# Mutating a nanobody against a Desulfovibrio protein

The starting design is a 113-residue nanobody set against a helical patch of its target, a large polyvalent protein associated domain-containing protein from Desulfovibrio. All structures and binding outcomes here are computed predictions, not measurements.

Target sequence: MEDANGIYYYPNPSLPQVRVYVRRAEDGTIEFRMWDAEHDEVWEKHGWISMDVVNAAIELFGTERGDNWHPEAIYDASVAEALLQDKERK

Starting nanobody: DVQLQASGGGSVQAGGSLRLSCVASQNISSFLIMGWYRQVPGSQRERVALISDDRILYAGSVEGRFTISRDNAKNSIYLQMNNLKPEDSAVYYCRAFRSRSYWGQGTQVTVSS

Computed backbone of the complex, before any changes:
Amino acid sequence: MEDANGIYYYPNPSLPQVRVYVRRAEDGTIEFRMWDAEHDEVWEKHGWISMDVVNAAIELFGTERGDNWHPEAIYDASVAEALLQDKERK
Amino acid sequence: DVQLQASGGGSVQAGGSLRLSCVASQNISSFLIMGWYRQVPGSQRERVALISDDRILYAGSVEGRFTISRDNAKNSIYLQMNNLKPEDSAVYYCRAFRSRSYWGQGTQVTVSS
């Protein structure tokens, strides 16, 4: 999917009010930015985050907490890479 | 840009203690995660400890011996290393995570048997 903010996917297709935007930084790394229609502060507070930050968060906040929310369920590098590669071929 | 200055390394005998410090050039409350990594020559940097506002994670090999802590007023994180072993000898690096990650300069820790 794509709009004025860029390319995005739905981390949970049942909750389309949450989007994850993806871009490739100049150094070739993938960056993510979360958007939440019900929490407009999310876009500005977190900004674009690199895969390094995502990986550290996955290690620290993974499934060990026992809740339904964790970074690997939101930030999907395989989906991001596929979306970015598809755009870059065009 | 973010600058991180690590210090406190040195030489100790096995069983000894050291305390590493890492001072940031910016307010550390702006970082989601901070941590310590270490590297022996010929190997990749490995995670020793991570800290956030509400979580701490240790490598299994250091759990119970090392303690990471954070002092926002001093813009610093610390690594208290107790009961040091020769296997703990490495260059230790601090790392901070915000929009991207930043590395500090290394500080050498040498533990002799």

Numbering runs sequentially along each chain, without an antibody scheme. The binder's I33 (CDR1), L50, R55 and L57 (CDR2) surround the target's L60. Framework R47 forms a salt bridge with the target's E59, while CDR3 uses R95, F97 and S101 to meet the target's D52. Each round mutates the binder's working design, the best so far.

## CDR3 and the target's helix

Round 1 is S52R+S101A. In CDR2, S52 grazes the target's L60 and F61, while S101 hydrogen-bonds to its D52. Would this variant be preferred over the working design?

Result: No, the working design is predicted to bind far better. The variant has no reliable pose. Alanine lacks serine's hydroxyl and arginine adds bulk, so either could be responsible.

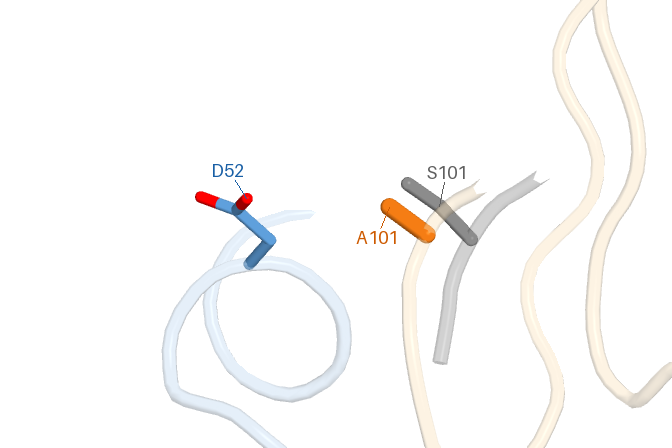
S101A beside the target's D52, with the old side chain gray, the new one orange and target residues blue. Here and below, any dashes link polar atoms that lie close in one sampled model; the text goes by what most predictions agree on, which may be fewer bonds.

Round 2 is I33L. The isoleucine rests against the target's A56, A57 and L60. Where does the variant land?

Result: On par in predicted binding. Leucine keeps A57 and L60 but loses A56, and the binder's F97 leaves the target's D52. A similar hydrophobe apparently suffices.

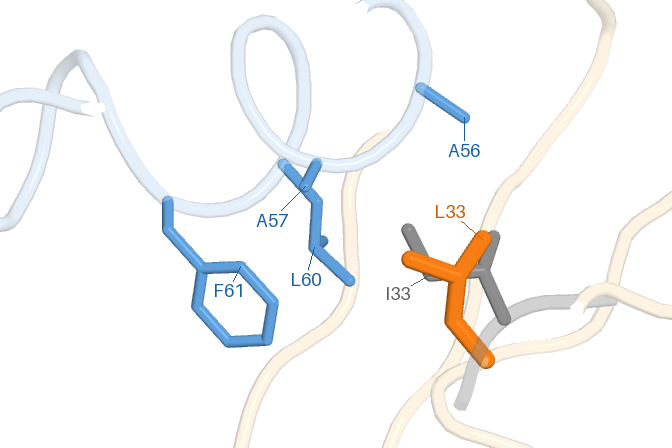
I33L with the target's A56, A57, L60 and F61.

Round 3 is R100P, in CDR3. The arginine only brushes the target's D27, S50 and V53. How does predicted affinity change?

Result: It falls. Proline makes no lasting contact. Despite new contacts elsewhere, the binder's S99 and S101 lose their hydrogen bonds to the target's S50 and D52, suggesting that proline distorts the loop.

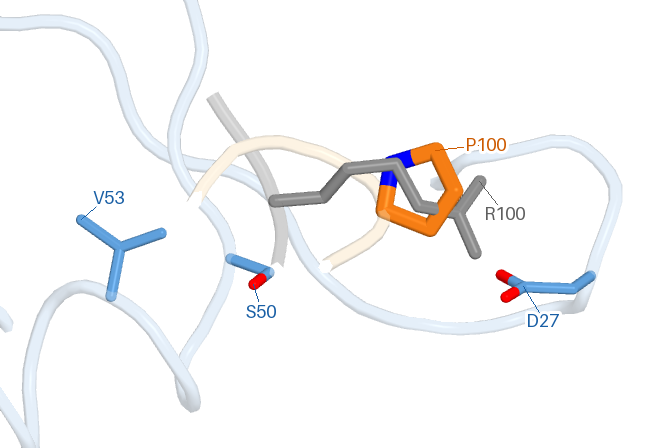
R100P with the target's D27, S50 and V53.

Round 4 is R98T, also in CDR3, where arginine skims the target's I49 and V53. Is this an improvement or a regression?

Result: Neither, by prediction. Threonine skims the same pair, so this position probably contributes little. The binder's R55 loses a salt bridge to the target's E64 without evident cost.

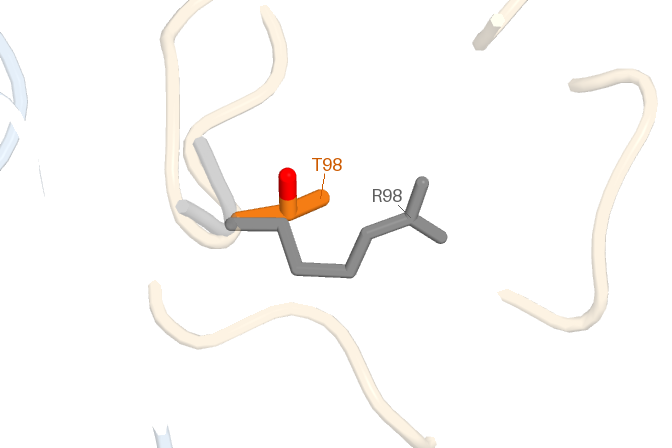
R98T, with no target residue near enough to draw.

## Around the target's V53 and L60

Round 5 is I33K+R98F. I33 sits on the target's A56, A57 and L60, and R98 lightly meets its I49 and V53. Does the pair gain affinity?

Result: No, predicted affinity drops sharply, and no convincing pose emerges. Lysine's charge on a nonpolar patch is a plausible cause, though R98F may contribute.

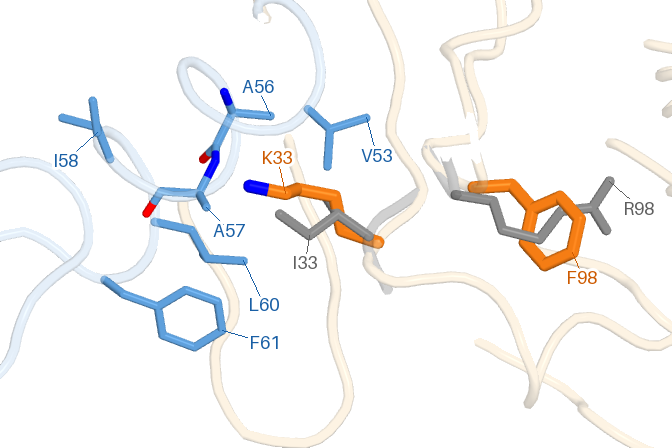
I33K+R98F laid onto the earlier pose, near the target's V53, A56, A57 and L60.

Round 6 is L57M+R100I. L57 leans on the target's E59 and L60, while R100 grazes its D27, S50 and V53. Is an improvement predicted?

Result: No, a step backward. Methionine keeps only L60, and isoleucine brushes S50 and V53. The binder's L32 reaches the target's H46, but the R55 bridge goes. Thinner packing at 57 or losing R100 could explain the drop.

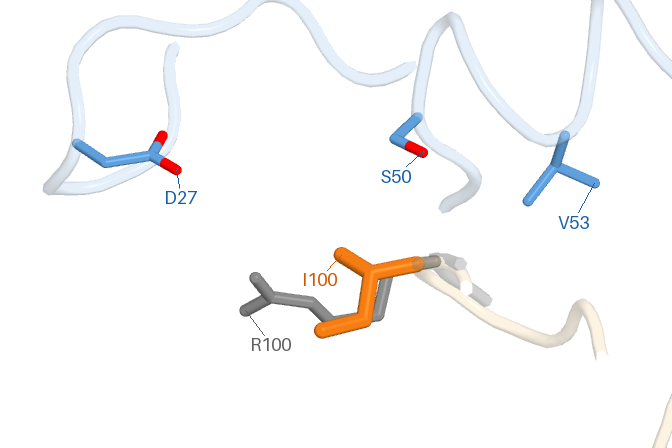
R100I with the target's D27, S50 and V53.

Round 7 is I33V+R98K. I33 covers the target's A56, A57 and L60, and R98 just reaches its I49 and V53. Would this variant be preferred?

Result: No, neither is predicted to bind better. Valine holds only L60, lysine mirrors arginine's faint contacts, and the binder's R47 stops packing against the target's E59. Hydrophobic contact with L60 may be enough at 33.

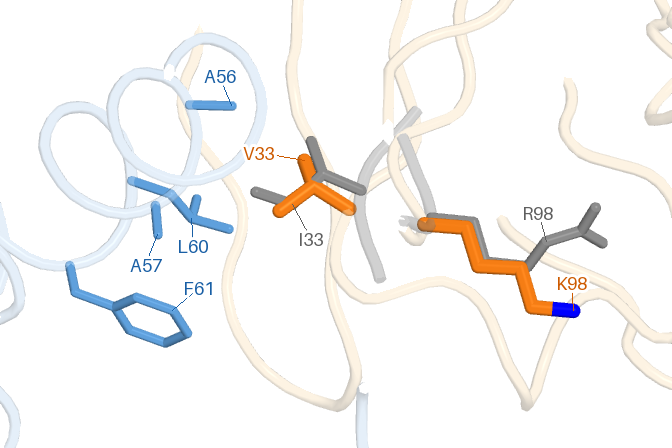
I33V+R98K with the target's A56, A57, L60 and F61.

## The polar contacts

Round 8 is S101E, replacing the serine that hydrogen-bonds to the target's D52. Where does it land?

Result: Far below the working design in predicted binding, with no dependable pose. Glutamate probably hurts twice, removing a hydrogen-bond donor and facing the aspartate with a like charge.

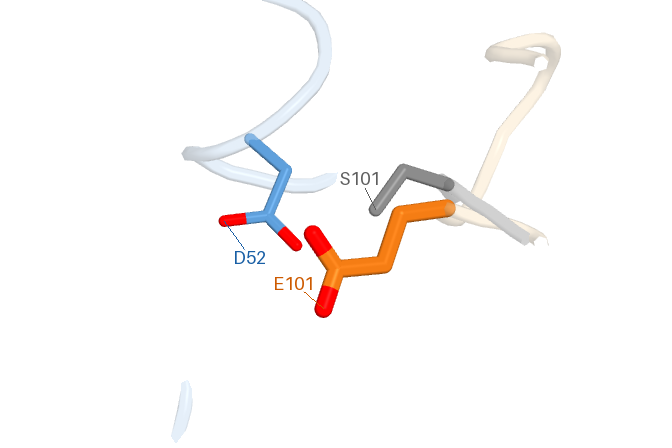
S101E laid onto the earlier pose, beside the target's D52.

Round 9 is R55V+R100F. R55 lies across the target's L60 and F61, hydrogen-bonds to L60's backbone and pairs with E64. R100 skims the target's D27, S50 and V53. What happens to predicted affinity?

Result: It falls, and the pose is uncertain. Valine lacks arginine's reach and charge, but every variant replacing R100 has also slipped, so the cause stays open.

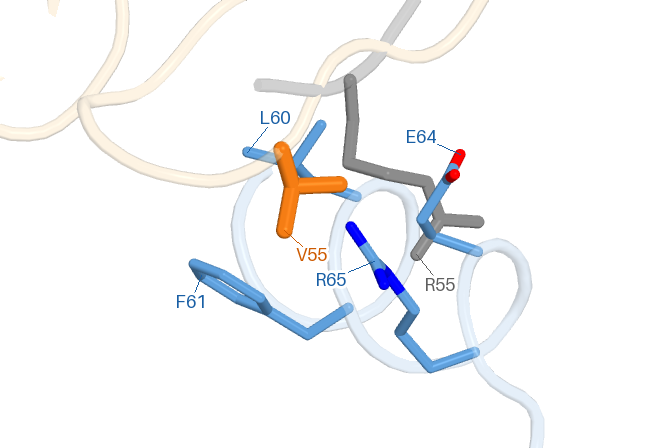
R55V with the target's L60, F61, E64 and R65.

Round 10 is I33S+S99T. I33 contacts the target's A56, A57 and L60, and S99 in CDR3 shares a backbone hydrogen bond with its S50. Improvement or regression?

Result: A large predicted regression, without a trustworthy pose. Serine may leave the hydrophobic patch uncovered, or threonine's branch may disturb the backbone pairing.

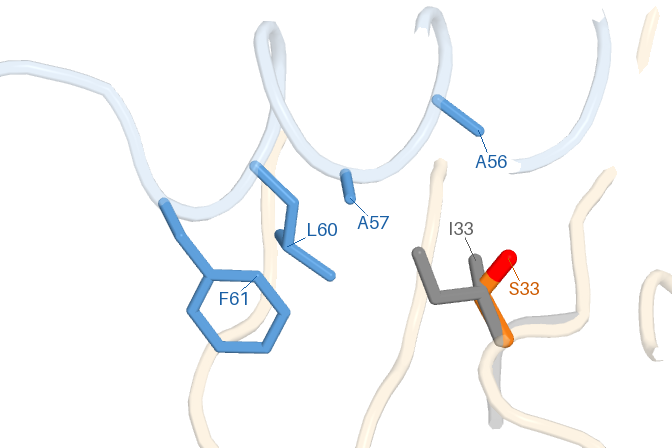
I33S laid onto the earlier pose, near the target's A56, A57, L60 and F61.

## The target's hydrophobic face

Round 11 is I33T+L50K. Both original residues press on the target's L60, and I33 also meets its A56 and A57. Does affinity gain?

Result: No, predicted affinity falls steeply, and the model cannot place the binder confidently. Surrounding a leucine with polar and charged groups is likely costly, though the two effects are inseparable here.

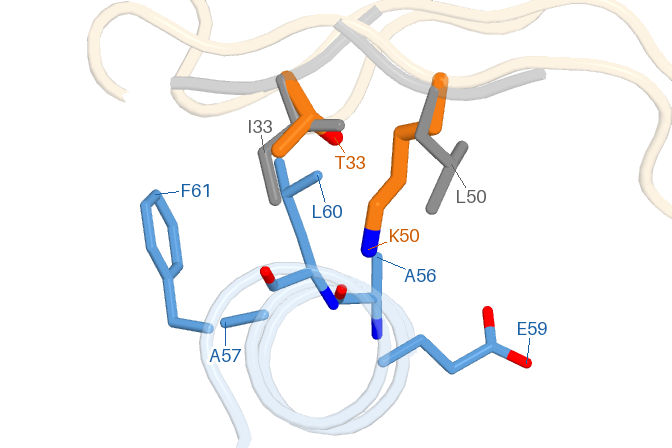
I33T+L50K laid onto the earlier pose, near the target's A56, A57, E59 and L60.

Round 12 is I33L+R55K. I33 touches the target's A56, A57 and L60, while R55 engages its L60, F61 and E64. Is the variant predicted to do better?

Result: No, roughly equal. Leucine keeps all three contacts. Lysine retains the packing and salt bridge but drops the hydrogen bond to L60's backbone, suggesting that length and charge matter more.

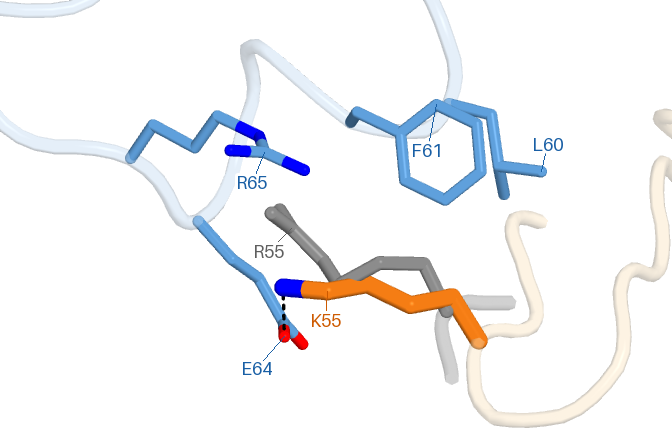
R55K with the target's L60, F61, E64 and R65.

Round 13 is I33Y, putting a ring where isoleucine meets the target's A56, A57 and L60. Would it be preferred?

Result: No, predicted binding is about level. Tyrosine keeps those contacts and adds the target's F61, so it seems to fit without paying off.

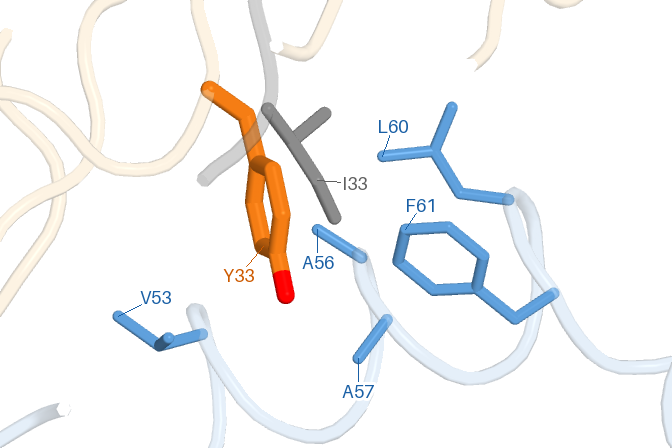
I33Y with the target's V53, A56, A57, L60 and F61.

Round 14 is L32W, in CDR1. The leucine makes only glancing contact with the target's V53. Where does this variant land?

Result: Above the working design in predicted binding, so it takes over. Tryptophan packs against the target's H46, V53, A57 and F61. Its broad ring probably covers surface that leucine could not reach.

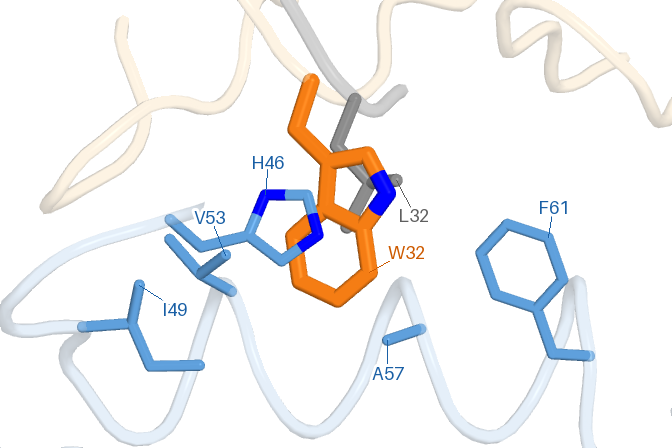
L32W with the target's H46, I49, V53, A57 and F61.

## The loops around the target's F61

Round 15 adds S52G+S99D to the L32W design. S52 brushes the target's L60 and F61, and S99 makes backbone hydrogen bonds with its S50. How does predicted affinity respond?

Result: It rises, and both mutations join the working design. Their own contacts are unchanged, but the binder's I33 and D53 now reach the target's F61. Glycine may let CDR2 settle closer, though neither mutation is tested alone.

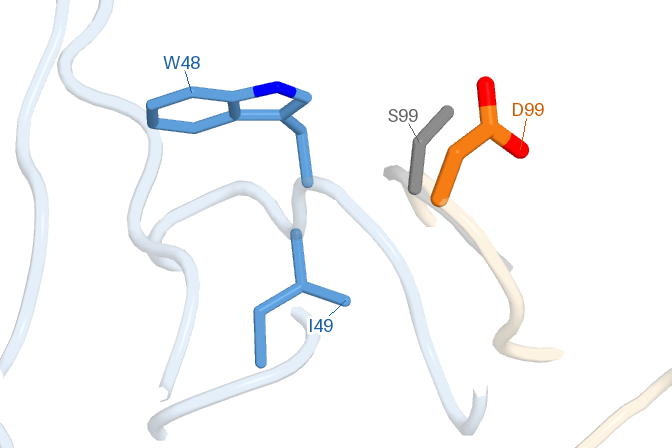
S99D with the target's W48 and I49.

Round 16 is D53F, in CDR2, where the aspartate lies against the target's F61. Improvement or regression?

Result: A predicted regression. Phenylalanine still touches F61, but the binder's W32 loses the target's V53, A57 and F61. The new ring may be displacing tryptophan.

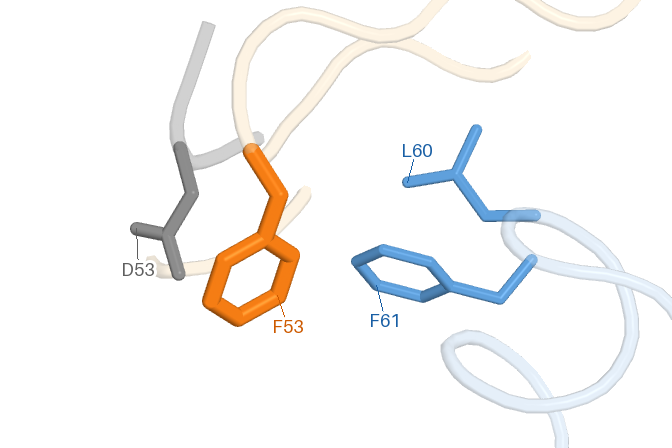
D53F with the target's L60 and F61.

Round 17 is L50F+S101I. L50 contacts the target's L60, and S101 hydrogen-bonds to its D52 through backbone and side chain. Does this pair raise affinity?

Result: No, predicted affinity plunges, leaving no credible pose. Losing the hydroxyl fits the earlier S101 variants, although phenylalanine could also crowd L60.

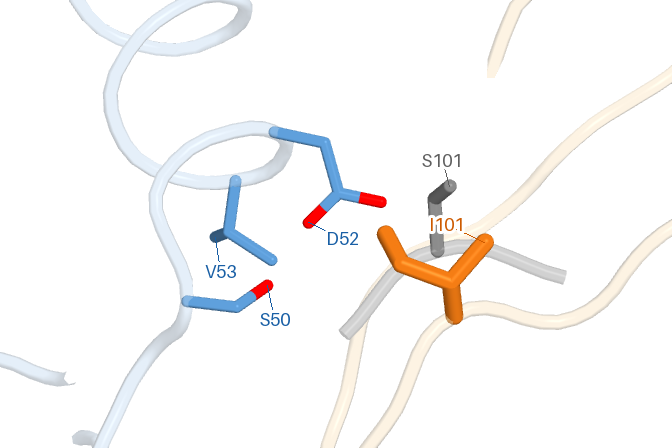
S101I laid onto the earlier pose, near the target's S50, D52 and V53.

Round 18 is I33F. The isoleucine now spans the target's A56, A57, L60 and F61. Is an improvement predicted?

Result: No, a step back. Phenylalanine loses F61, and the binder's W32 again loses the target's V53, A57 and F61. Tyrosine was tolerated beside L32, so a ring here probably competes with W32 for space.

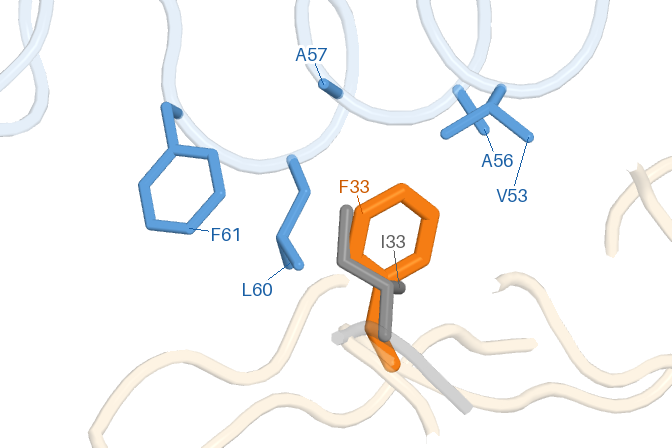
I33F with the target's V53, A56, A57, L60 and F61.

## What the target wants

The best design comes from round 15 and carries L32W+S52G+S99D. It is predicted to bind far better than the start, with a moderately confident interface.

Final nanobody: DVQLQASGGGSVQAGGSLRLSCVASQNISSFWIMGWYRQVPGSQRERVALIGDDRILYAGSVEGRFTISRDNAKNSIYLQMNNLKPEDSAVYYCRAFRDRSYWGQGTQVTVSS

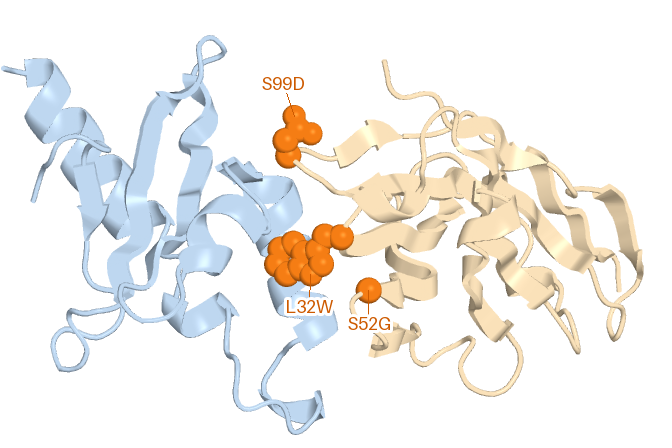
The final complex, with the target pale blue, the binder pale orange and side chains that differ from the start as orange spheres.

The predictions favor hydrophobic cover for the target's V53, A56, A57, L60 and F61. On the binder, that means tryptophan at 32, which finally reaches the target's H46 and W69 too, a medium aliphatic side chain at 33, leucines at 50 and 57, and F97.

Around that patch, they favor keeping the polar partners. The binder's R95 and S101 hold the target's D52, R47 pairs with its E59, and D99 bonds to its S50 through the backbone. Binder position 55 suits a long, positive side chain, and its arginine ends up paired with the target's D67. G52 and D99 are supported only together, while position 98 tolerates threonine or lysine.

The predictions argue against replacing the binder's S101, putting proline at 100, or adding rings at 33 or 53 alongside W32. Small polar or charged residues at 33 and lysine at 50 also look risky, though these appear only in paired mutations.